Binding a helical face of bacterial RNA polymerase sigma-70 factor

This site on the bacterial RNA polymerase sigma-70 factor mixes aromatic side chains with acidic and basic ones. A binder has to cover the greasy surface without stranding a charge away from water or a partner. All structures and binding effects described here are computed, and however plausible, none has been measured.

The target sequence: MGKEEFKRLFDTHFDAIRRYLYYRCSDTELASDVAQDLFTRIWEKQMDIDPLKDKALLYKMASDMIVSKFRRKKIEMNYAGSIVFTNDDSSVSDQVEYEELARKYSSTLVKMPEKQRTAYMMSREESLKYSEIAERLNISVKAVEKRMAGALELLRRELSI

The starting design, an 81-residue minibinder: SSFEELERQIARTARIVERYEGRPSSPFLDWLYALLVKRVLERNADRLTAEELRRARRAARRRIRESGGGDPEAALRALDE

Predicted structure:
Amino acid sequence: MGKEEFKRLFDTHFDAIRRYLYYRCSDTELASDVAQDLFTRIWEKQMDIDPLKDKALLYKMASDMIVSKFRRKKIEMNYAGSIVFTNDDSSVSDQVEYEELARKYSSTLVKMPEKQRTAYMMSREESLKYSEIAERLNISVKAVEKRMAGALELLRRELSI
Amino acid sequence: SSFEELERQIARTARIVERYEGRPSSPFLDWLYALLVKRVLERNADRLTAEELRRARRAARRRIRESGGGDPEAALRALDE
Repeated sequence: MGKEEFKRLFDTHFDAIRRYLYYRCSDTELASDVAQDLFTRIWEKQMDIDPLKDKALLYKMASDMIVSKFRRKKIEMNYAGSIVFTNDDSSVSDQVEYEELARKYSSTLVKMPEKQRTAYMMSREESLKYSEIAERLNISVKAVEKRMAGALELLRRELSI
Repeated sequence: SSFEELERQIARTARIVERYEGRPSSPFLDWLYALLVKRVLERNADRLTAEELRRARRAARRRIRESGGGDPEAALRALDE
């Protein structure tokens, strides 16, 4: 693998892999460390990875590496930063309610089982179809549907909607 | 602060790259460091002033020049692209 091929793989997948790892572990520093280690290893081992055909292989490699280093943390502010809420002009009262909802949303994501959170965040933040999530995670579409249903039920219950 | 968090992210990037293959640095490791720092700067660009970003970039450029990696200009080009 040459520098140009490596750079294409890096430019295509580094940020997506880092975000995937963050969805799993809720730790921005650990996610960044593992993503960096993954791409350094791909180069050192001269792995022949196709950026379009080998997405599942990349996600499997990332998953294996984070499992060995996984730490559970509560990072409510990090999830609030990844949420997209309406940007309409609001009264001070609306601002306080928005902040309370964002905190509750973030705490719900932290409490959510990892598999449910990861599928939910890949759908919500990466705009991936369930089939695309299934491909990357090497699971069935039905498994993605089950994870999504669990995530949405928890959000509905915790946000009282 | 947001700038202190940026500095921690850059410092972690340096340590991860340095742990790989030991020392001293190499043209590849400096080039990879430049790619990673570029991503960190882009991720934080909307949270920092132009002066803070310039200061962080100067520090990264200095690290590349001081690394002894053998081809600092390739890494500097990657950082600036």

Each round tests one edit against the reference, the best design so far.

Round 1 changes arginine 12 to methionine in the binder's first helix. The arginine lies against target Glu29 and forms salt bridges with it and Asp33. The predicted binding verdict is unfavorable. The variant cannot be placed reliably on the target, plausibly because a neutral side chain offers these acids no partner.

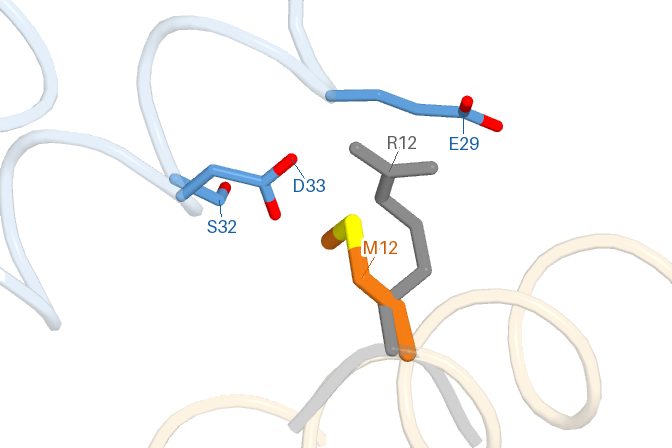
Arginine 12 to methionine, overlaid on the earlier pose near target Glu29, Ser32 and Asp33, with the old side chain gray, the new one orange and target residues blue. Here and below, any dashes link polar atoms that lie close in one sampled model; the text follows the consensus of the predictions, so the two can differ.

Round 2 changes arginine 12 to lysine, at the same contact with target Glu29 and Asp33. Predicted binding decreases. Again no dependable pose emerges. Charge alone seems insufficient, and arginine's reach and broad, hydrogen-bonding guanidinium group may be what matters.

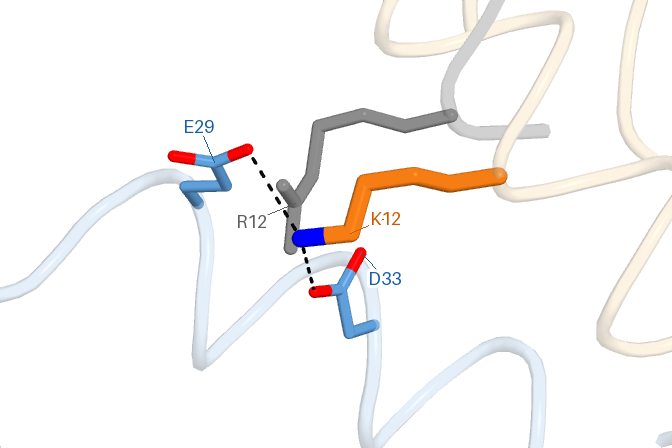
Arginine 12 to lysine, with target Glu29 and Asp33.

Round 3 changes proline 27 to glutamate in the loop between the binder's first two helices, where the proline has no lasting target contact. Modelled binding is far better than that of the reference, and the edit is kept. The glutamate has no lasting contact either, but binder Thr13 now rests on target Gln36, Ile16 rests on Asp37, and Tyr20 hydrogen-bonds to Asp37. The altered loop may let the first helix seat better.

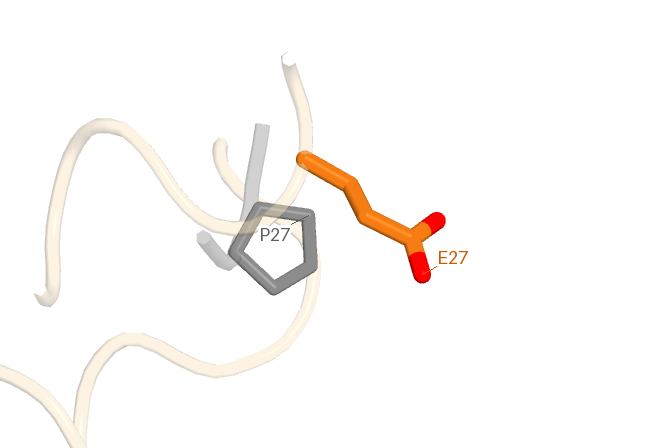
Proline 27 to glutamate, with the old binder overlaid on the new pose and no target residue near enough to draw.

Round 4 changes glutamate 4 to alanine, early in the binder's first helix and clear of the target. With this edit, predicted binding improves, and the variant becomes the reference. Alanine makes no contact, and binder Arg23 stops packing against target Glu44, so the contacts do not explain the gain. Alanine's liking for helices may contribute.

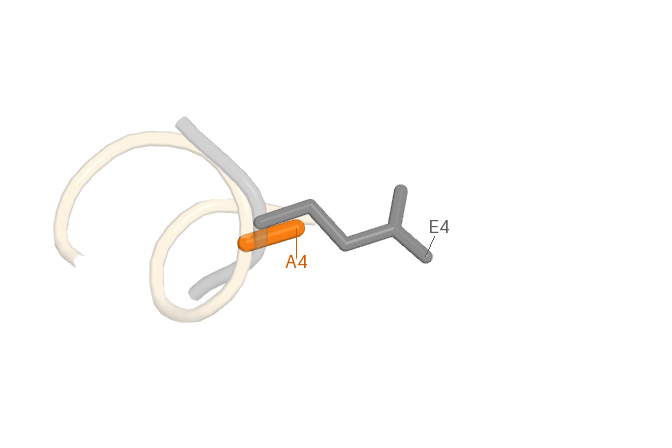
Glutamate 4 to alanine, with no target residue near enough to draw.

Round 5 changes arginine 12 to tyrosine. In the current reference the arginine's only target contact is its salt bridge with Asp33. The computed verdict goes against the edit. Tyrosine lies on target Glu29 and hydrogen-bonds to its backbone, while binder Arg19 picks up Asp33. Binder Thr13 loses target Gln36 and Ile16 loses Asp33, and near target Lys7 the binder gains a salt bridge from Glu81 but also a like charge, Lys38. The new contacts apparently cannot replace the arginine and the packing beside it.

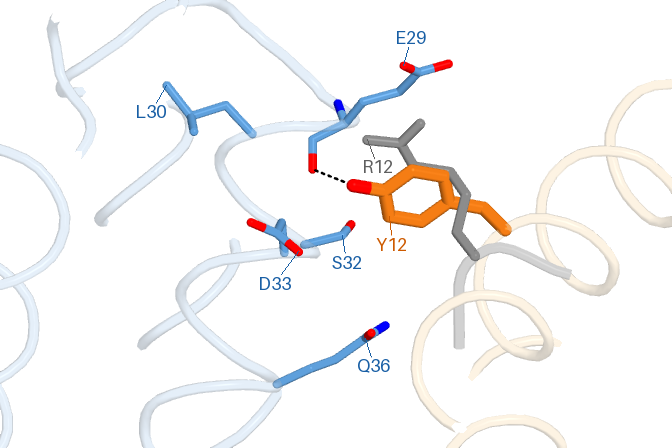
Arginine 12 to tyrosine, with target Glu29, Leu30, Ser32, Asp33 and Gln36.

Round 6 changes arginine 39 to tyrosine in the binder's second helix. The arginine lies across target Phe10 and Phe14 and forms salt bridges with Asp11 and Asp15. Expected binding drops. Tyrosine packs against target Phe14, Asp15 and Arg18 and hydrogen-bonds to the latter two, but neutral bonds are probably a poor trade for the salt bridges and the cover on Phe10.

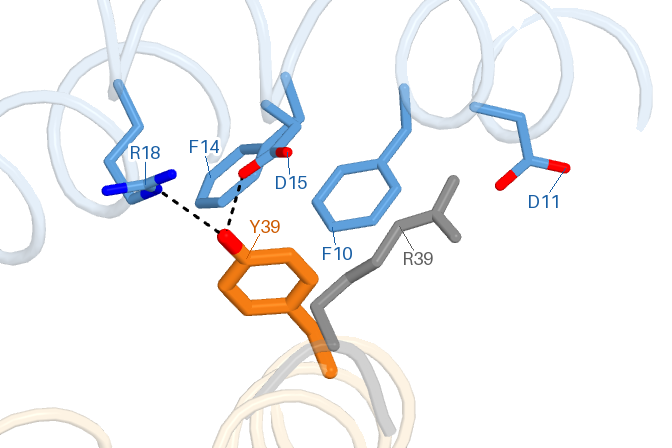
Arginine 39 to tyrosine, with target Phe10, Asp11, Phe14, Asp15 and Arg18.

Round 7 changes threonine 13 to tyrosine in the binder's first helix, where the threonine touches and hydrogen-bonds to target Gln36. Predicted binding is far worse than the reference's. Tyrosine still touches Gln36, but the hydrogen bond goes and the binder shifts. Its Ile16 leaves target Asp33 and Asp37, and its Tyr20 leaves Glu44. The ring is probably too large for this spot.

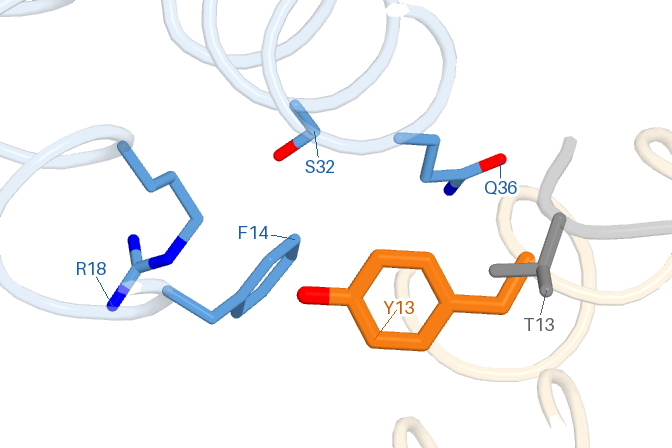
Threonine 13 to tyrosine, with target Phe14, Arg18, Ser32 and Gln36.

Round 8 tries arginine 12 to lysine again, now in a reference where the arginine pairs only with target Asp33. Modelled binding declines sharply, and no reliable pose is found. The edits adopted since round 2 have not made lysine an adequate substitute, which again points to arginine's shape as well as its charge.

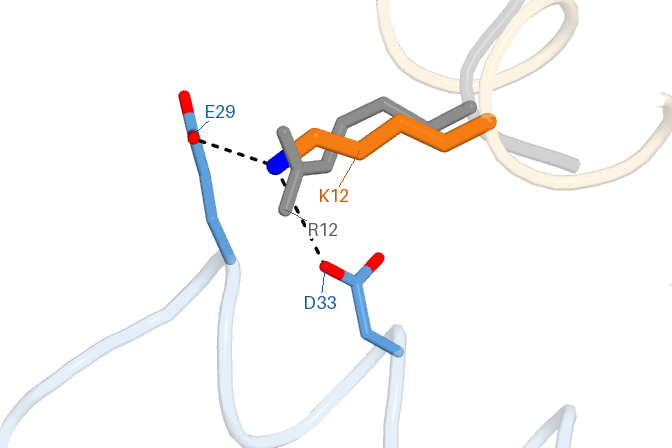
Arginine 12 to lysine, with target Glu29 and Asp33.

Round 9 changes arginine 19 to glutamate in the binder's first helix, at a salt bridge with target Asp37. The predicted verdict is strongly unfavorable. Glutamate finds no stable partner, binder Ile16 comes off Asp37, and binder Arg23 loses its salt bridge with target Glu44. Repulsion from this acidic stretch is the likely cause.

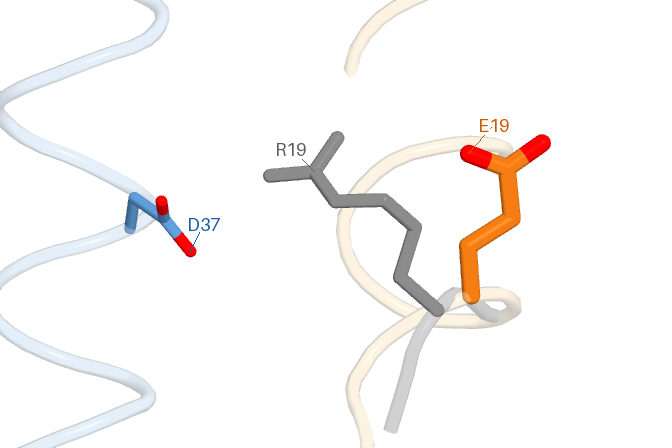
Arginine 19 to glutamate, with target Asp37.

Round 10 changes tyrosine 20 to phenylalanine, at the end of the binder's first helix. The tyrosine hydrogen-bonds to target Asp37 and lies against Thr40, Arg41 and Glu44. Computed binding shows a large decrease. Phenylalanine keeps Thr40 and Glu44 and trades Arg41 for Trp43, but cannot make the hydrogen bond, and the salt bridge from binder Arg23 to Glu44 also goes. Since only a hydroxyl is removed, that group probably holds the ring in place.

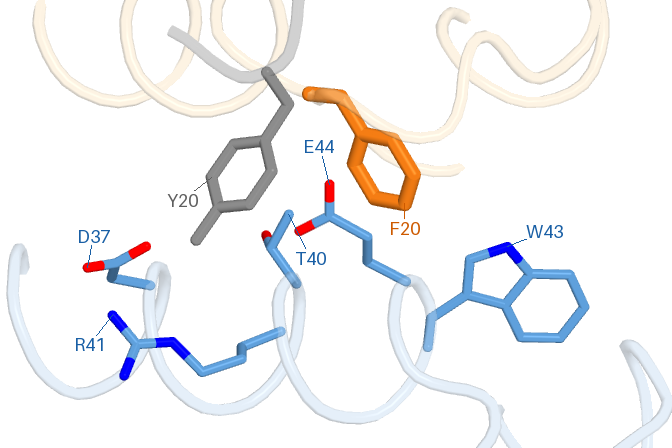
Tyrosine 20 to phenylalanine, with target Asp37, Thr40, Arg41, Trp43 and Glu44.

Round 11 changes leucine 32 to glycine in the binder's second helix, where the leucine sits against target Phe6 and Thr40. Predicted binding falls far below that of the reference. The variant has no trustworthy pose. Glycine likely leaves a hole in the hydrophobic contact and loosens the helix too.

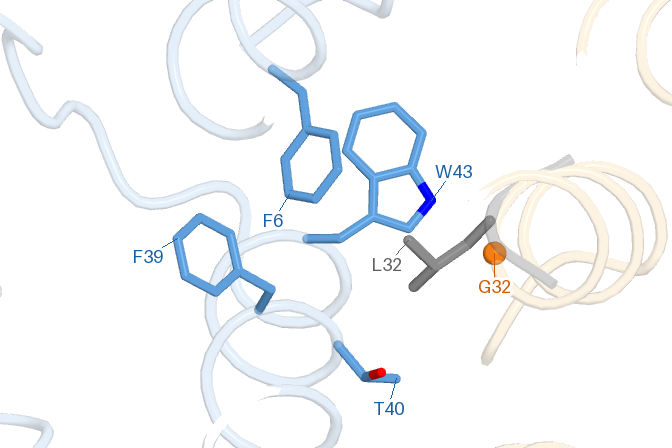
Leucine 32 to glycine, overlaid on the earlier pose near target Phe6, Phe39, Thr40 and Trp43.

Round 12 changes arginine 39 to valine, replacing the side chain that spans target Phe10, Phe14, Asp11 and Asp15. Binding is expected to weaken greatly. No convincing placement results. Valine is uncharged, like tyrosine, and is probably also too short to supply the packing that tyrosine partly retains.

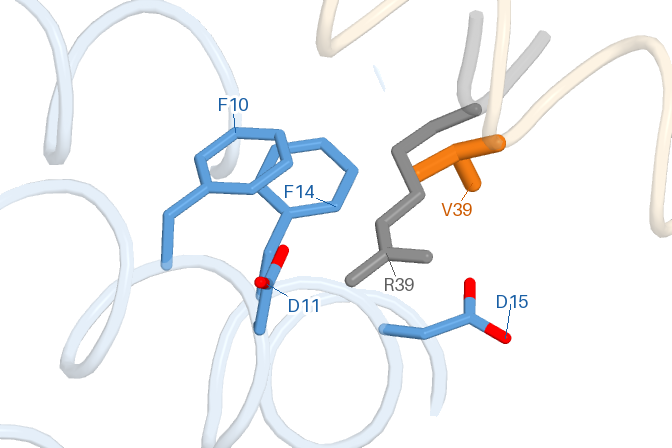
Arginine 39 to valine, with target Phe10, Asp11, Phe14 and Asp15.

Round 13 changes glutamate 27 to methionine in the binder's loop, where the glutamate now just grazes target Lys3. The modelled verdict is heavily against the edit. Methionine has no persistent contact, and the binder changes position. Glutamate thus outperforms both proline and methionine, so removing proline is unlikely to be its whole benefit. A negative charge near Lys3 may help, though so faint a contact cannot establish this.

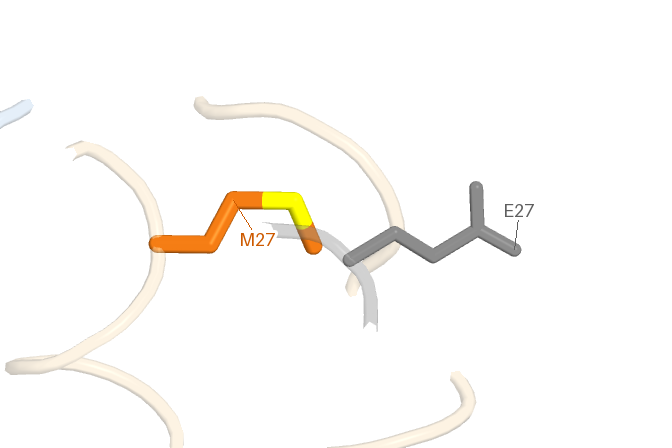
Glutamate 27 to methionine, with the old binder overlaid on the new pose and no target residue near enough to draw.

Round 14 changes tyrosine 20 to lysine, at the contact with target Asp37, Thr40, Arg41 and Glu44. Predicted binding decreases steeply. Lysine packs only against Thr40 and brings its charge close to Arg41. Binder Thr13 loses its packing on target Gln36, and Ile16 and Arg19 both lose Asp37. Together with the phenylalanine result, this suggests that the position needs both ring and hydroxyl.

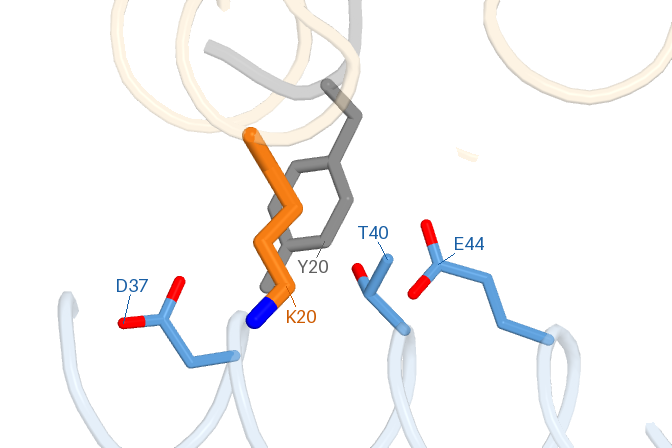
Tyrosine 20 to lysine, with the old binder overlaid on the new pose near target Asp37, Thr40 and Glu44.

Round 15 changes aspartate 30 to proline at the start of the binder's second helix, where the aspartate makes no regular target contact. Computed binding is better than the reference's, and the edit is carried forward. Proline makes no contact itself, but binder Arg23 settles against target Glu44, and Ser25 hydrogen-bonds through its backbone to Trp43 and also to the backbone of Glu44. Proline often suits a helix's first turn and may steady the preceding loop.

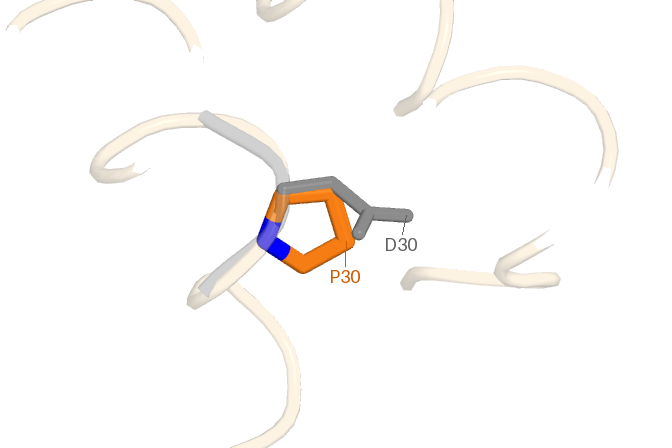
Aspartate 30 to proline, with no target residue near enough to draw.

Round 16 changes phenylalanine 28 to asparagine in the binder's loop, where the ring lies against target Lys3 and Trp43. Predicted binding holds roughly steady, and the reference stays. Asparagine touches both residues and adds a hydrogen bond to Lys3, while binder Ser25 loses its bond to Trp43 and Asp71 its salt bridge with Lys3. Gains and losses seem to cancel.

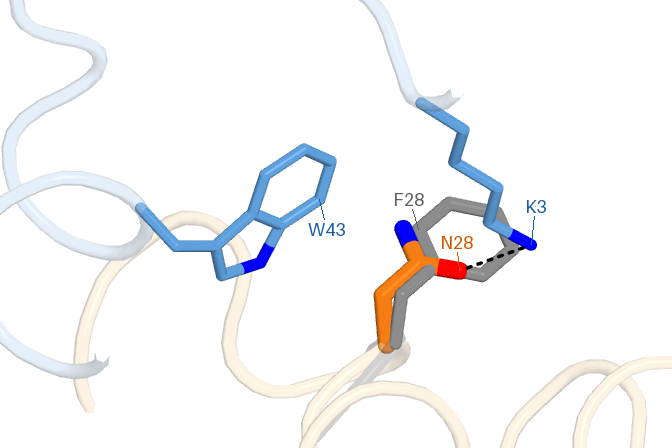
Phenylalanine 28 to asparagine, with target Lys3 and Trp43.

The best design is the round 15 variant, which carries glutamate 4 to alanine, proline 27 to glutamate and aspartate 30 to proline. Its interface is modelled with confidence, and it is predicted to bind far better than the starting design.

The final sequence: SSFAELERQIARTARIVERYEGRPSSEFLPWLYALLVKRVLERNADRLTAEELRRARRAARRRIRESGGGDPEAALRALDE

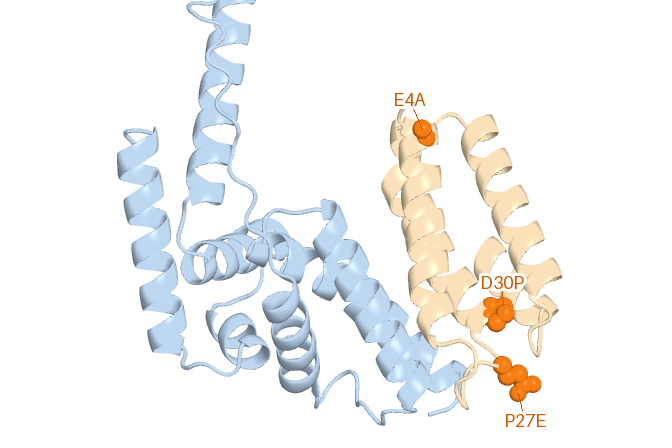
The final complex, with the target pale blue, the binder pale orange and the side chains that differ from the start as orange spheres.

The predictions favor a binder that meets the target's acids with arginine: position 12 for Asp33, position 19 for Asp37, and position 39 for Asp11 and Asp15, where it also covers Phe10 and Phe14. They favor a compact hydrogen-bonding residue such as threonine at 13, facing Gln36, and tyrosine at 20, bonded to Asp37. Binder Leu32 supplies hydrophobic bulk against target Phe6, Thr40 and Trp43. Binder Ile16, Trp31, Leu35 and Leu36 complete the modelled packing but are untested, while position 28 tolerates phenylalanine or asparagine.

The edits to avoid are lysine or a neutral residue at 12, a large ring at 13, an acid at 19, phenylalanine or lysine at 20, methionine at 27, glycine at 32, and an uncharged residue at 39. Every predicted gain comes from a position with little or no direct contact, so the models favor keeping the contact residues and supporting them with alanine at 4, glutamate at 27 and proline at 30.